# Shaping a nanobody against an N-acetyltransferase domain

A threonine near the end of a helix marked the centre of this site, offering both a hydroxyl group for hydrogen bonding and a methyl group for nonpolar contact. The target was an N-acetyltransferase domain-containing protein, and the binder was a nanobody. Nothing was measured in a laboratory: every structure and every outcome was computed.

Target sequence: MSFQIREATIDDIDALCSLTKELKGSSISYEDMNNRLQFVQMSPFDFLYVYEEEETIFGLLGFRIRENLEDVTRYGEISIISVDSTIRRKGIGQVLMDYAEQLAKTHNCIGTWLVSGTNRLEAHPFYKKLGYEVNGYRFVKYF

Starting nanobody: QVQLQESGGGLVQPGGSLRLSCAASGTIIRRHLMGWYRQAPGKERELVASITKQDPTGYAESVEGRFTISRDNVKNTLYLQMNSLKPEDTAMYYCRDVNTNSWGQGTQVTVSS

Backbone model:
């Protein structure tokens, strides 16, 4: 089996929109996704990758480097992860998580973290099996 | 088809040096997350050194200051310079391209008096 994880490019916009819709339930326009991609490409701390098999995109991974002020340490944040629902059981989610963890180690991060919504019941066992622990609350305020 | 071929292993005395090479074909490794791993008999495979496109490099604590990972983009080849070798460094060493989840066949490093 042959796959590649690679940086997202403008040719991937339609796939990025489709995979984001699966995760959020709502669409992001081509123009808005293109603007997001440009932001990531210009940032030294933000990364966007795609999982590709035979020129088809089946997954995406967003990654951010987070510096801490309290300690001279950093974390790798998995800011988004999405896998095409039509090809489950191929372990693509684990491949993307393994890539993110290796990338974090290479950047001398002390760990990785992510936020998973409380209503994502199927995802929580997946992260726990990978060794993630719940250790805090996310507080949010809208304006 | 991605292929990774390691070379440069061998028998060396403590305090000696070796340079491992990993020639890649079927993919361009310039922007890939690449790593060197090792496995001693009876132990699990462990990450030794890794490199990404932006020159961040990570090293296992056990090899700090002694090993250096590098990449030659013209030759499409990954290197591991190993200095001040110790008997504990004895292992099979593997090159990995994390972006394709490709592994080489391994090259044996043996550090013995």
């Amino acid at each position: 089996m042959s796959f590649q994880i690679r940086e997202a490019t403008i040719d991937d916009i339609d796939a990025l929109c489709s995979l984001t819709k699966e995760l959020k339930g709502s669409s992001i326009s081509y123009e808005d996704m293109n603007n997001r991609l440009q932001f990531v490409q210009m940032s030294p701390f933000d990364f966007l990758y795609v999982y590709e098999e035979e020129e088809t995109i089946f997954g995406l991974l967003g990654f951010r480097i987070r510096e801490n002020l309290e300690d001279v340490t950093r974390y790798g944040e998995i800011s988004i992860i999405s896998v095409d629902s039509t090809i489950r059981r191929k372990g693509i989610g684990q491949v993307l998580m393994d890539y993110a963890e290796q990338l974090a180690k290479t950047h001398n991060c002390i760990g990785t973290w992510l936020v998973s919504g409380t209503n994502r019941l199927e995802a929580h066992p997946f992260y726990k099996k990978l060794g993630y622990e719940v250790n805090g609350y996310r507080f949010v305020k809208y304006f | 088809q991605v292929q990774l071929q390691e070379s440069g292993g061998g028998l060396v005395q403590p305090g000696g040096s070796l340079r491992l090479s990993c020639a890649a074909s079927g993919t361009i490794i310039r922007r890939h997350l690449m790593g060197w791993y090792r496995q001693a008999p009876g132990k699990e495979r462990e990450l030794v050194a890794s490199i990404t496109k932006q020159d961040p490099t990570g090293y296992a604590e056990s090899v700090e200051g002694r090993f250096t990972i590098s990449r030659d983009n013209v030759k499409n080849t990954l290197y591991l310079q190993m200095n001040s070798l110790k008997p504990e460094d004895t292992a099979m060493y593997y090159c990995r391209d994390v972006n394709t989840n490709s592994w080489g066949q391994g090259t044996q490093v043996t550090v013995s008096s």

Residues were numbered sequentially along each chain, without an antibody numbering scheme. The threonine was target Thr106, on a helix that also presented Asp98, Tyr99, Gln102, Leu103, Lys105 and His107. Asn108 followed in a loop, and a strand carrying Gln4 and Ile5 lay nearby. Each round altered the running best, which at first was the starting nanobody.

## The helix face and the adjacent strand

Round 1 combined L33I in CDR1 with V98I in CDR3, and the predicted verdict was strongly destabilizing for binding. Binder Leu33 had rested against target Tyr99, Gln102, Leu103 and Thr106, while binder Val98 had touched Tyr99 and Gln102. The variant could not be placed reliably on the target. Isoleucine branches closer to the backbone than leucine and is larger than valine, so either substitution might have spoiled a close fit.

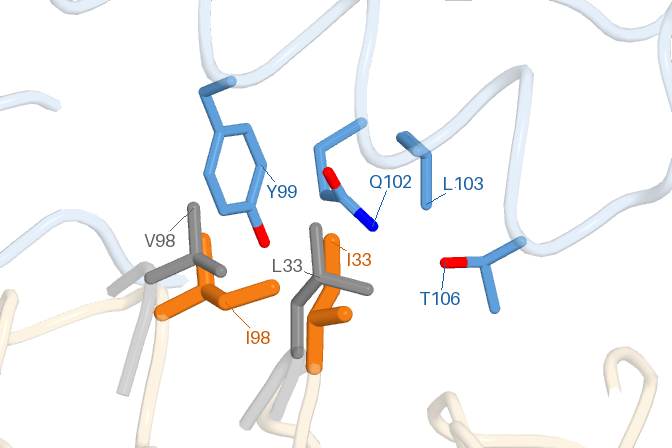
L33I and V98I beside target Tyr99, Gln102, Leu103 and Thr106, with old side chains in gray, new ones in orange and target residues in blue. Throughout, dashed lines are the polar contacts of just the one model drawn; the text goes by what most predictions agree on, which may be fewer bonds.

Round 2 tested S50N in CDR2, and predicted binding trailed far behind that of the running best. Binder Ser50 had sat against target Thr106 and formed a hydrogen bond with it. With asparagine, no dependable arrangement of the complex emerged. An amide can also form hydrogen bonds, but it probably needed more room than the small hydroxyl it replaced.

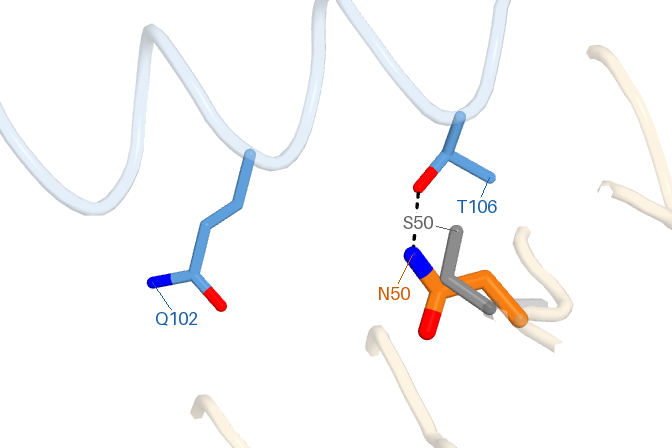
S50N near target Gln102 and Thr106.

In round 3, the binder carrying N99P in CDR3 showed a large loss of predicted affinity. Binder Asn99 had hydrogen-bonded to the backbone of target Ile5 through both its own backbone and its side chain. It had also lain against target Tyr99 and hydrogen-bonded to it. Proline has neither a side-chain amide nor a backbone NH, which plausibly explained why the variant found no convincing position.

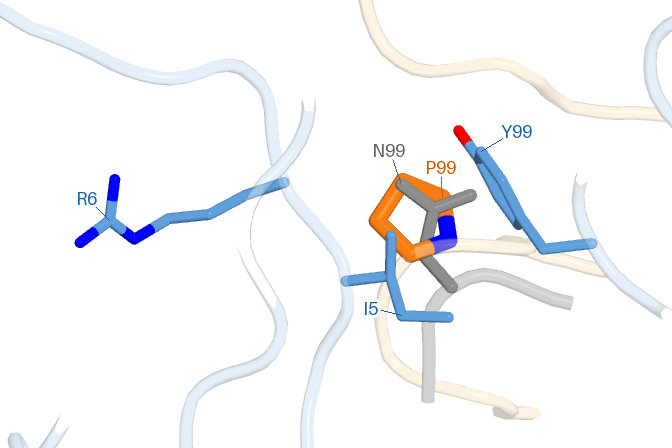
N99P with target Ile5, Arg6 and Tyr99.

## CDR2 at the end of the helix

For G58Y in round 4, the computed binding verdict was favorable. Binder Gly58 had only grazed target Lys105, Thr106 and Asn108. Tyrosine settled against Lys105 and Thr106, and binder Leu47 in the framework also gained contact with Lys105. The broad ring probably covered the lysine's hydrocarbon stem and the neighbouring threonine, surface that glycine had left open. This variant became the running best.

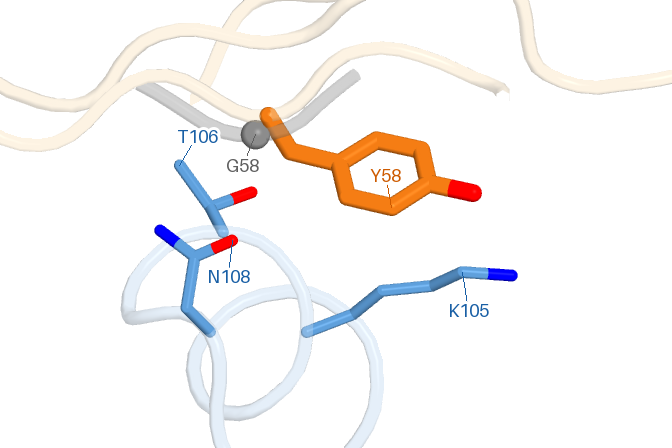
G58Y facing target Lys105, Thr106 and Asn108.

Round 5 paired K53R with Y58D, and the prediction was a severe impairment. Binder Arg53 kept the lysine's salt bridge to target Glu7 and also touched target Phe47. Binder Asp58 still reached Lys105 and Thr106. However, binder Leu47 lost Lys105, and a salt bridge that the running best made between binder Arg96 and target Asp98 disappeared. A short carboxylate may have been a poor replacement for the ring, even beside a lysine, but the two substitutions were not tested separately.

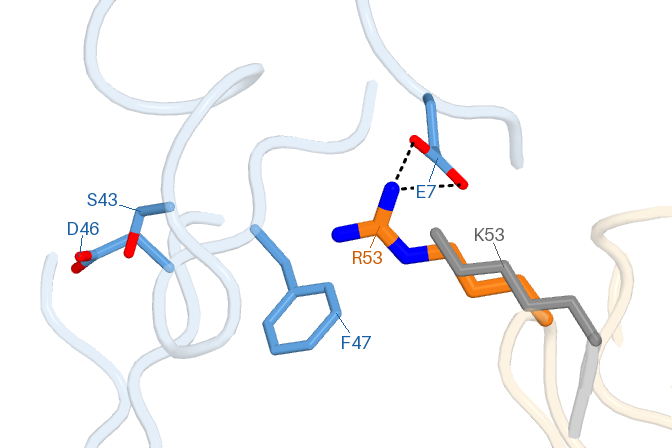
K53R among target Glu7, Ser43, Asp46 and Phe47.

Round 6 brought together S50G and Y58F, a pair predicted to destabilize binding greatly. Binder Gly50 lost the serine's hydrogen bond and hardly reached target Thr106, whereas binder Phe58 retained the ring's contacts with Lys105 and Thr106. The bridge from binder Arg96 to target Asp98 was also lost. The missing serine hydroxyl was a reasonable suspect, although a role for the tyrosine hydroxyl could not be excluded.

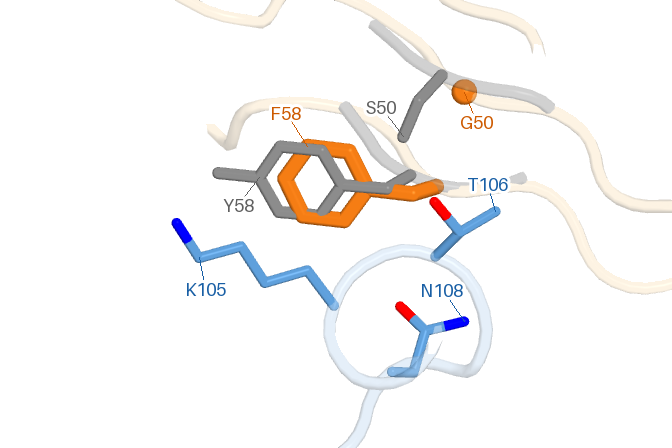
Y58F and S50G with target Lys105, Thr106 and Asn108.

## CDR3 and the borders of the site

In round 7, modelled binding by the N99F variant fell well short of that of the running best, and its placement on the target was uncertain. Unlike proline, phenylalanine kept a backbone NH, but it could not reproduce the side-chain hydrogen bonds of binder Asn99 to target Ile5 and Tyr99. Together, the two variants suggested that this position depended on a compact polar side chain.

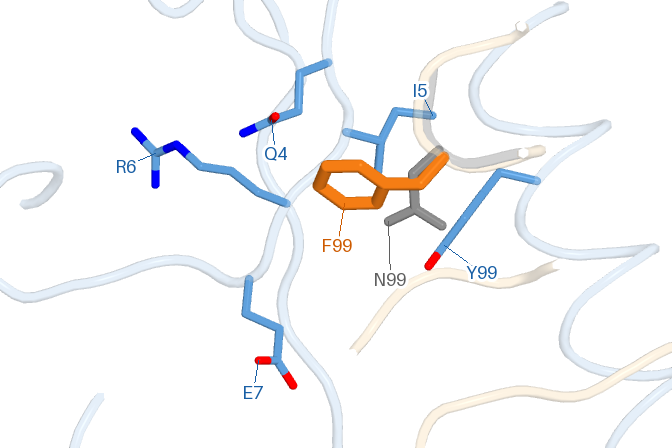
N99F laid onto the earlier design's pose, with target Gln4, Ile5, Arg6, Glu7 and Tyr99.

In round 8, the binder carrying N101L showed essentially no change in predicted affinity. Binder Asn101 had touched target Phe3. Leucine kept that contact and extended to target Val95, while the bridge between binder Arg96 and target Asp98 dropped out. The added nonpolar contact may have been offset by that loss, or may simply have mattered little. Asn101 stayed.

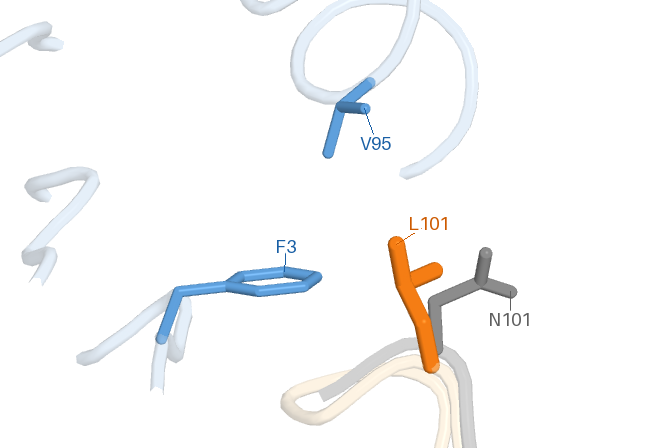
N101L next to target Phe3 and Val95.

For Y58Q in round 9, the computed verdict was unfavorable. Glutamine still lay against target Lys105 and Thr106, as the tyrosine had. Elsewhere, binder Leu47 lost Lys105, Arg96 lost target Asp98, and Val98 lost target Gln102, and new contacts from binder Thr52 and Lys53 did not compensate. A flexible polar chain apparently supported the surrounding interface less well than the rigid ring.

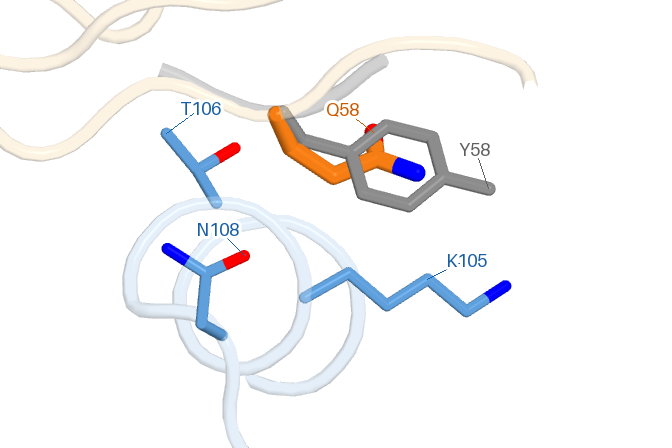
Y58Q beside target Lys105, Thr106 and Asn108.

Round 10 introduced P56L in CDR2, and the predicted effect was about even. Binder Pro56 and its leucine replacement both leaned on target His107, while binder Arg31 lost its salt bridge to target Glu7. The longer side chain reached no new partner, and the proline was retained.

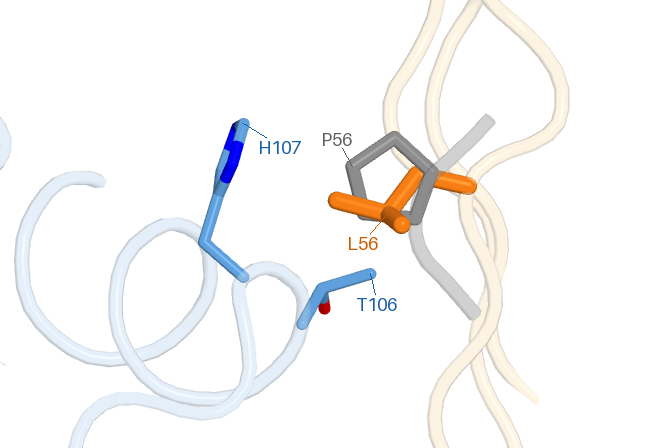
P56L near target Thr106 and His107.

Round 11 tested R96Y in CDR3, which was predicted to be highly destabilizing for binding. Binder Arg96 had paired its positive charge with target Asp98. Tyrosine could not do so, and the variant had no trustworthy binding orientation. Because the bridge had vanished in round 8 without a net penalty, the ring's shape may have mattered as well as the missing charge.

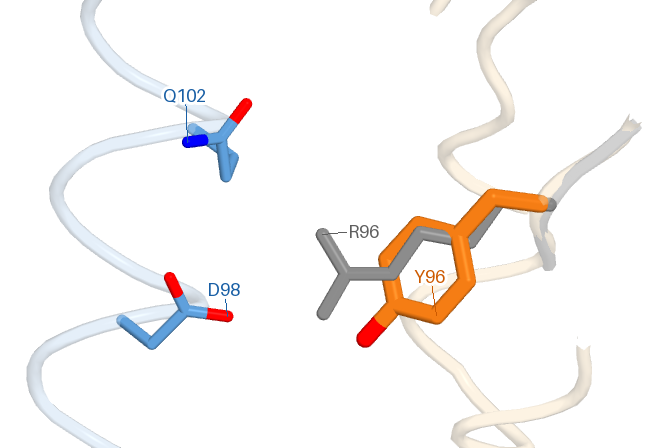
R96Y laid onto the earlier design's pose, with target Asp98 and Gln102.

## Around target Thr106 and His107

In round 12, predicted binding by the P56V variant surpassed that of the running best. Valine kept the proline's contact with target His107, and binder Thr52 now touched that histidine too. The bridge from binder Arg31 to target Glu7 was lost, as it had been with leucine. Since leucine had brought no gain, the benefit may have come from valine's compact, branched shape letting the loop settle closer. P56V joined G58Y in the running best.

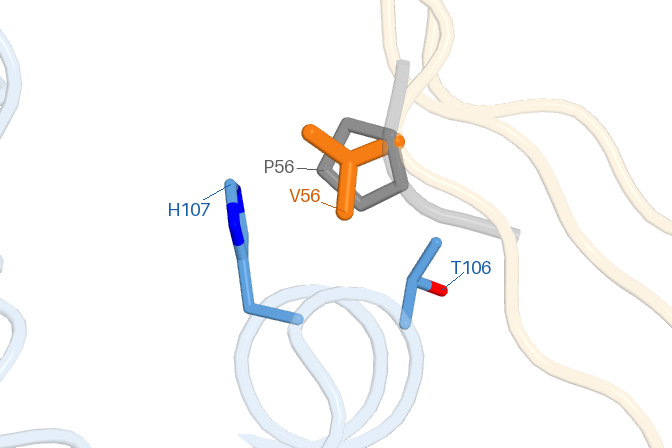
P56V against target Thr106 and His107.

In round 13, the binder carrying Y58S showed a steep drop in predicted affinity. Serine formed hydrogen bonds to the backbone of target Lys105 and to Asn108, and it still touched Thr106. It gave up the ring's broad contact with Lys105, however, and binder Leu47 lost that lysine as well. New hydrogen bonds, even with the Arg31 bridge restored, seemed a poor trade for the surface that tyrosine had covered.

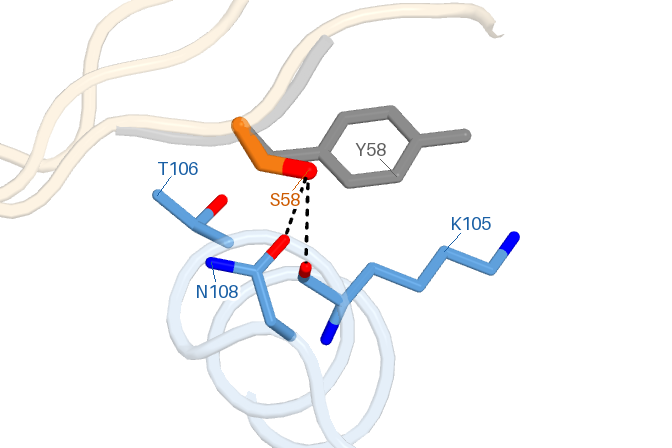
Y58S with target Lys105, Thr106 and Asn108.

For S50T in round 14, the computed verdict was markedly unfavorable. Threonine preserved both the serine's hydrogen bond and its contact with target Thr106. The losses lay further along CDR2: binder Thr52 left target His107, Lys53 lost close contact with Glu7, and Thr57 lost its backbone hydrogen bond to Asn108. One extra methyl group probably displaced the loop, consistent with the crowding inferred for asparagine.

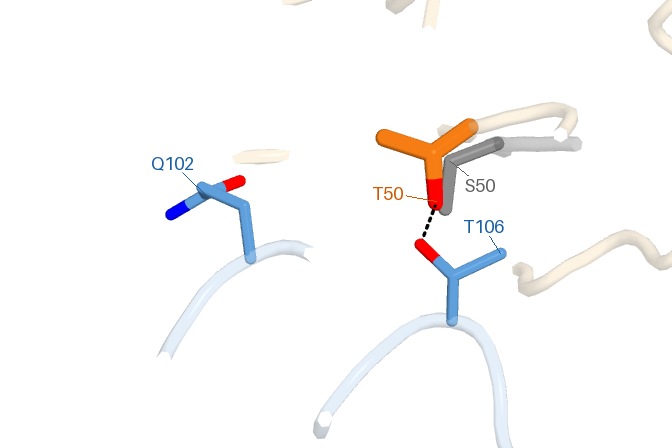
S50T near target Gln102 and Thr106.

Round 15 combined R31N in CDR1 with T52I in CDR2, and the prediction was an improvement. Neither the arginine nor the asparagine at binder position 31 held a lasting contact with the target. Binder Thr52 had touched target Thr106 and His107, whereas isoleucine lay against Leu103 and Thr106. Binder Val56 also gained Thr106, while Lys53 lost Glu7 altogether. Better nonpolar coverage of the helix was the likeliest explanation, though neither substitution was tested alone. Both were carried forward.

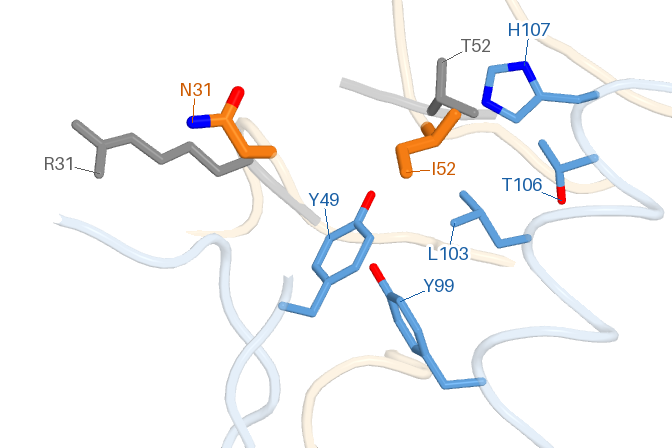
T52I and R31N, with target Tyr49, Tyr99, Leu103, Thr106 and His107.

## What the target asks of a binder

The best design overall carried R31N, T52I, P56V and G58Y. Its predicted binding was far better than that of the starting nanobody, although the modelled interface was only moderately certain.

Final nanobody: QVQLQESGGGLVQPGGSLRLSCAASGTIIRNHLMGWYRQAPGKERELVASIIKQDVTYYAESVEGRFTISRDNVKNTLYLQMNSLKPEDTAMYYCRDVNTNSWGQGTQVTVSS

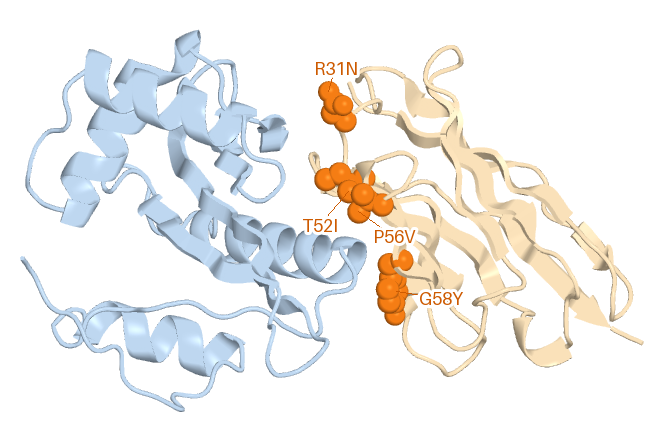
The whole final complex, with the target in pale blue, the binder in pale orange and the side chains that differ from the start as orange spheres.

The predictions favored a close, largely nonpolar enclosure of target Thr106 around one small hydrogen-bonding residue, binder Ser50. Around it, they favored tyrosine at binder position 58 to cover Lys105, valine at 56 against His107 and, less certainly, isoleucine at 52 against Leu103. Binder Leu33 and Val98 lined the helix face and were best left unchanged, at least as a pair.

The favored polar anchors were binder Asn99, bonded to target Ile5 and Tyr99, and binder Arg96, opposite target Asp98. Hydrogen bonds from binder Tyr37 to target Gln102 and from the Thr57 backbone to Asn108 persisted, but those positions were never varied. Salt bridges to target Glu7 appeared dispensable, and binder position 101 tolerated leucine.

The predictions argued against enlarging binder Ser50, exchanging Tyr58 for a smaller polar residue, placing proline or phenylalanine at 99, or putting tyrosine at 96. They also warned against judging a substitution by its own contacts alone, since a side chain could keep all its partners while its neighbours lost theirs.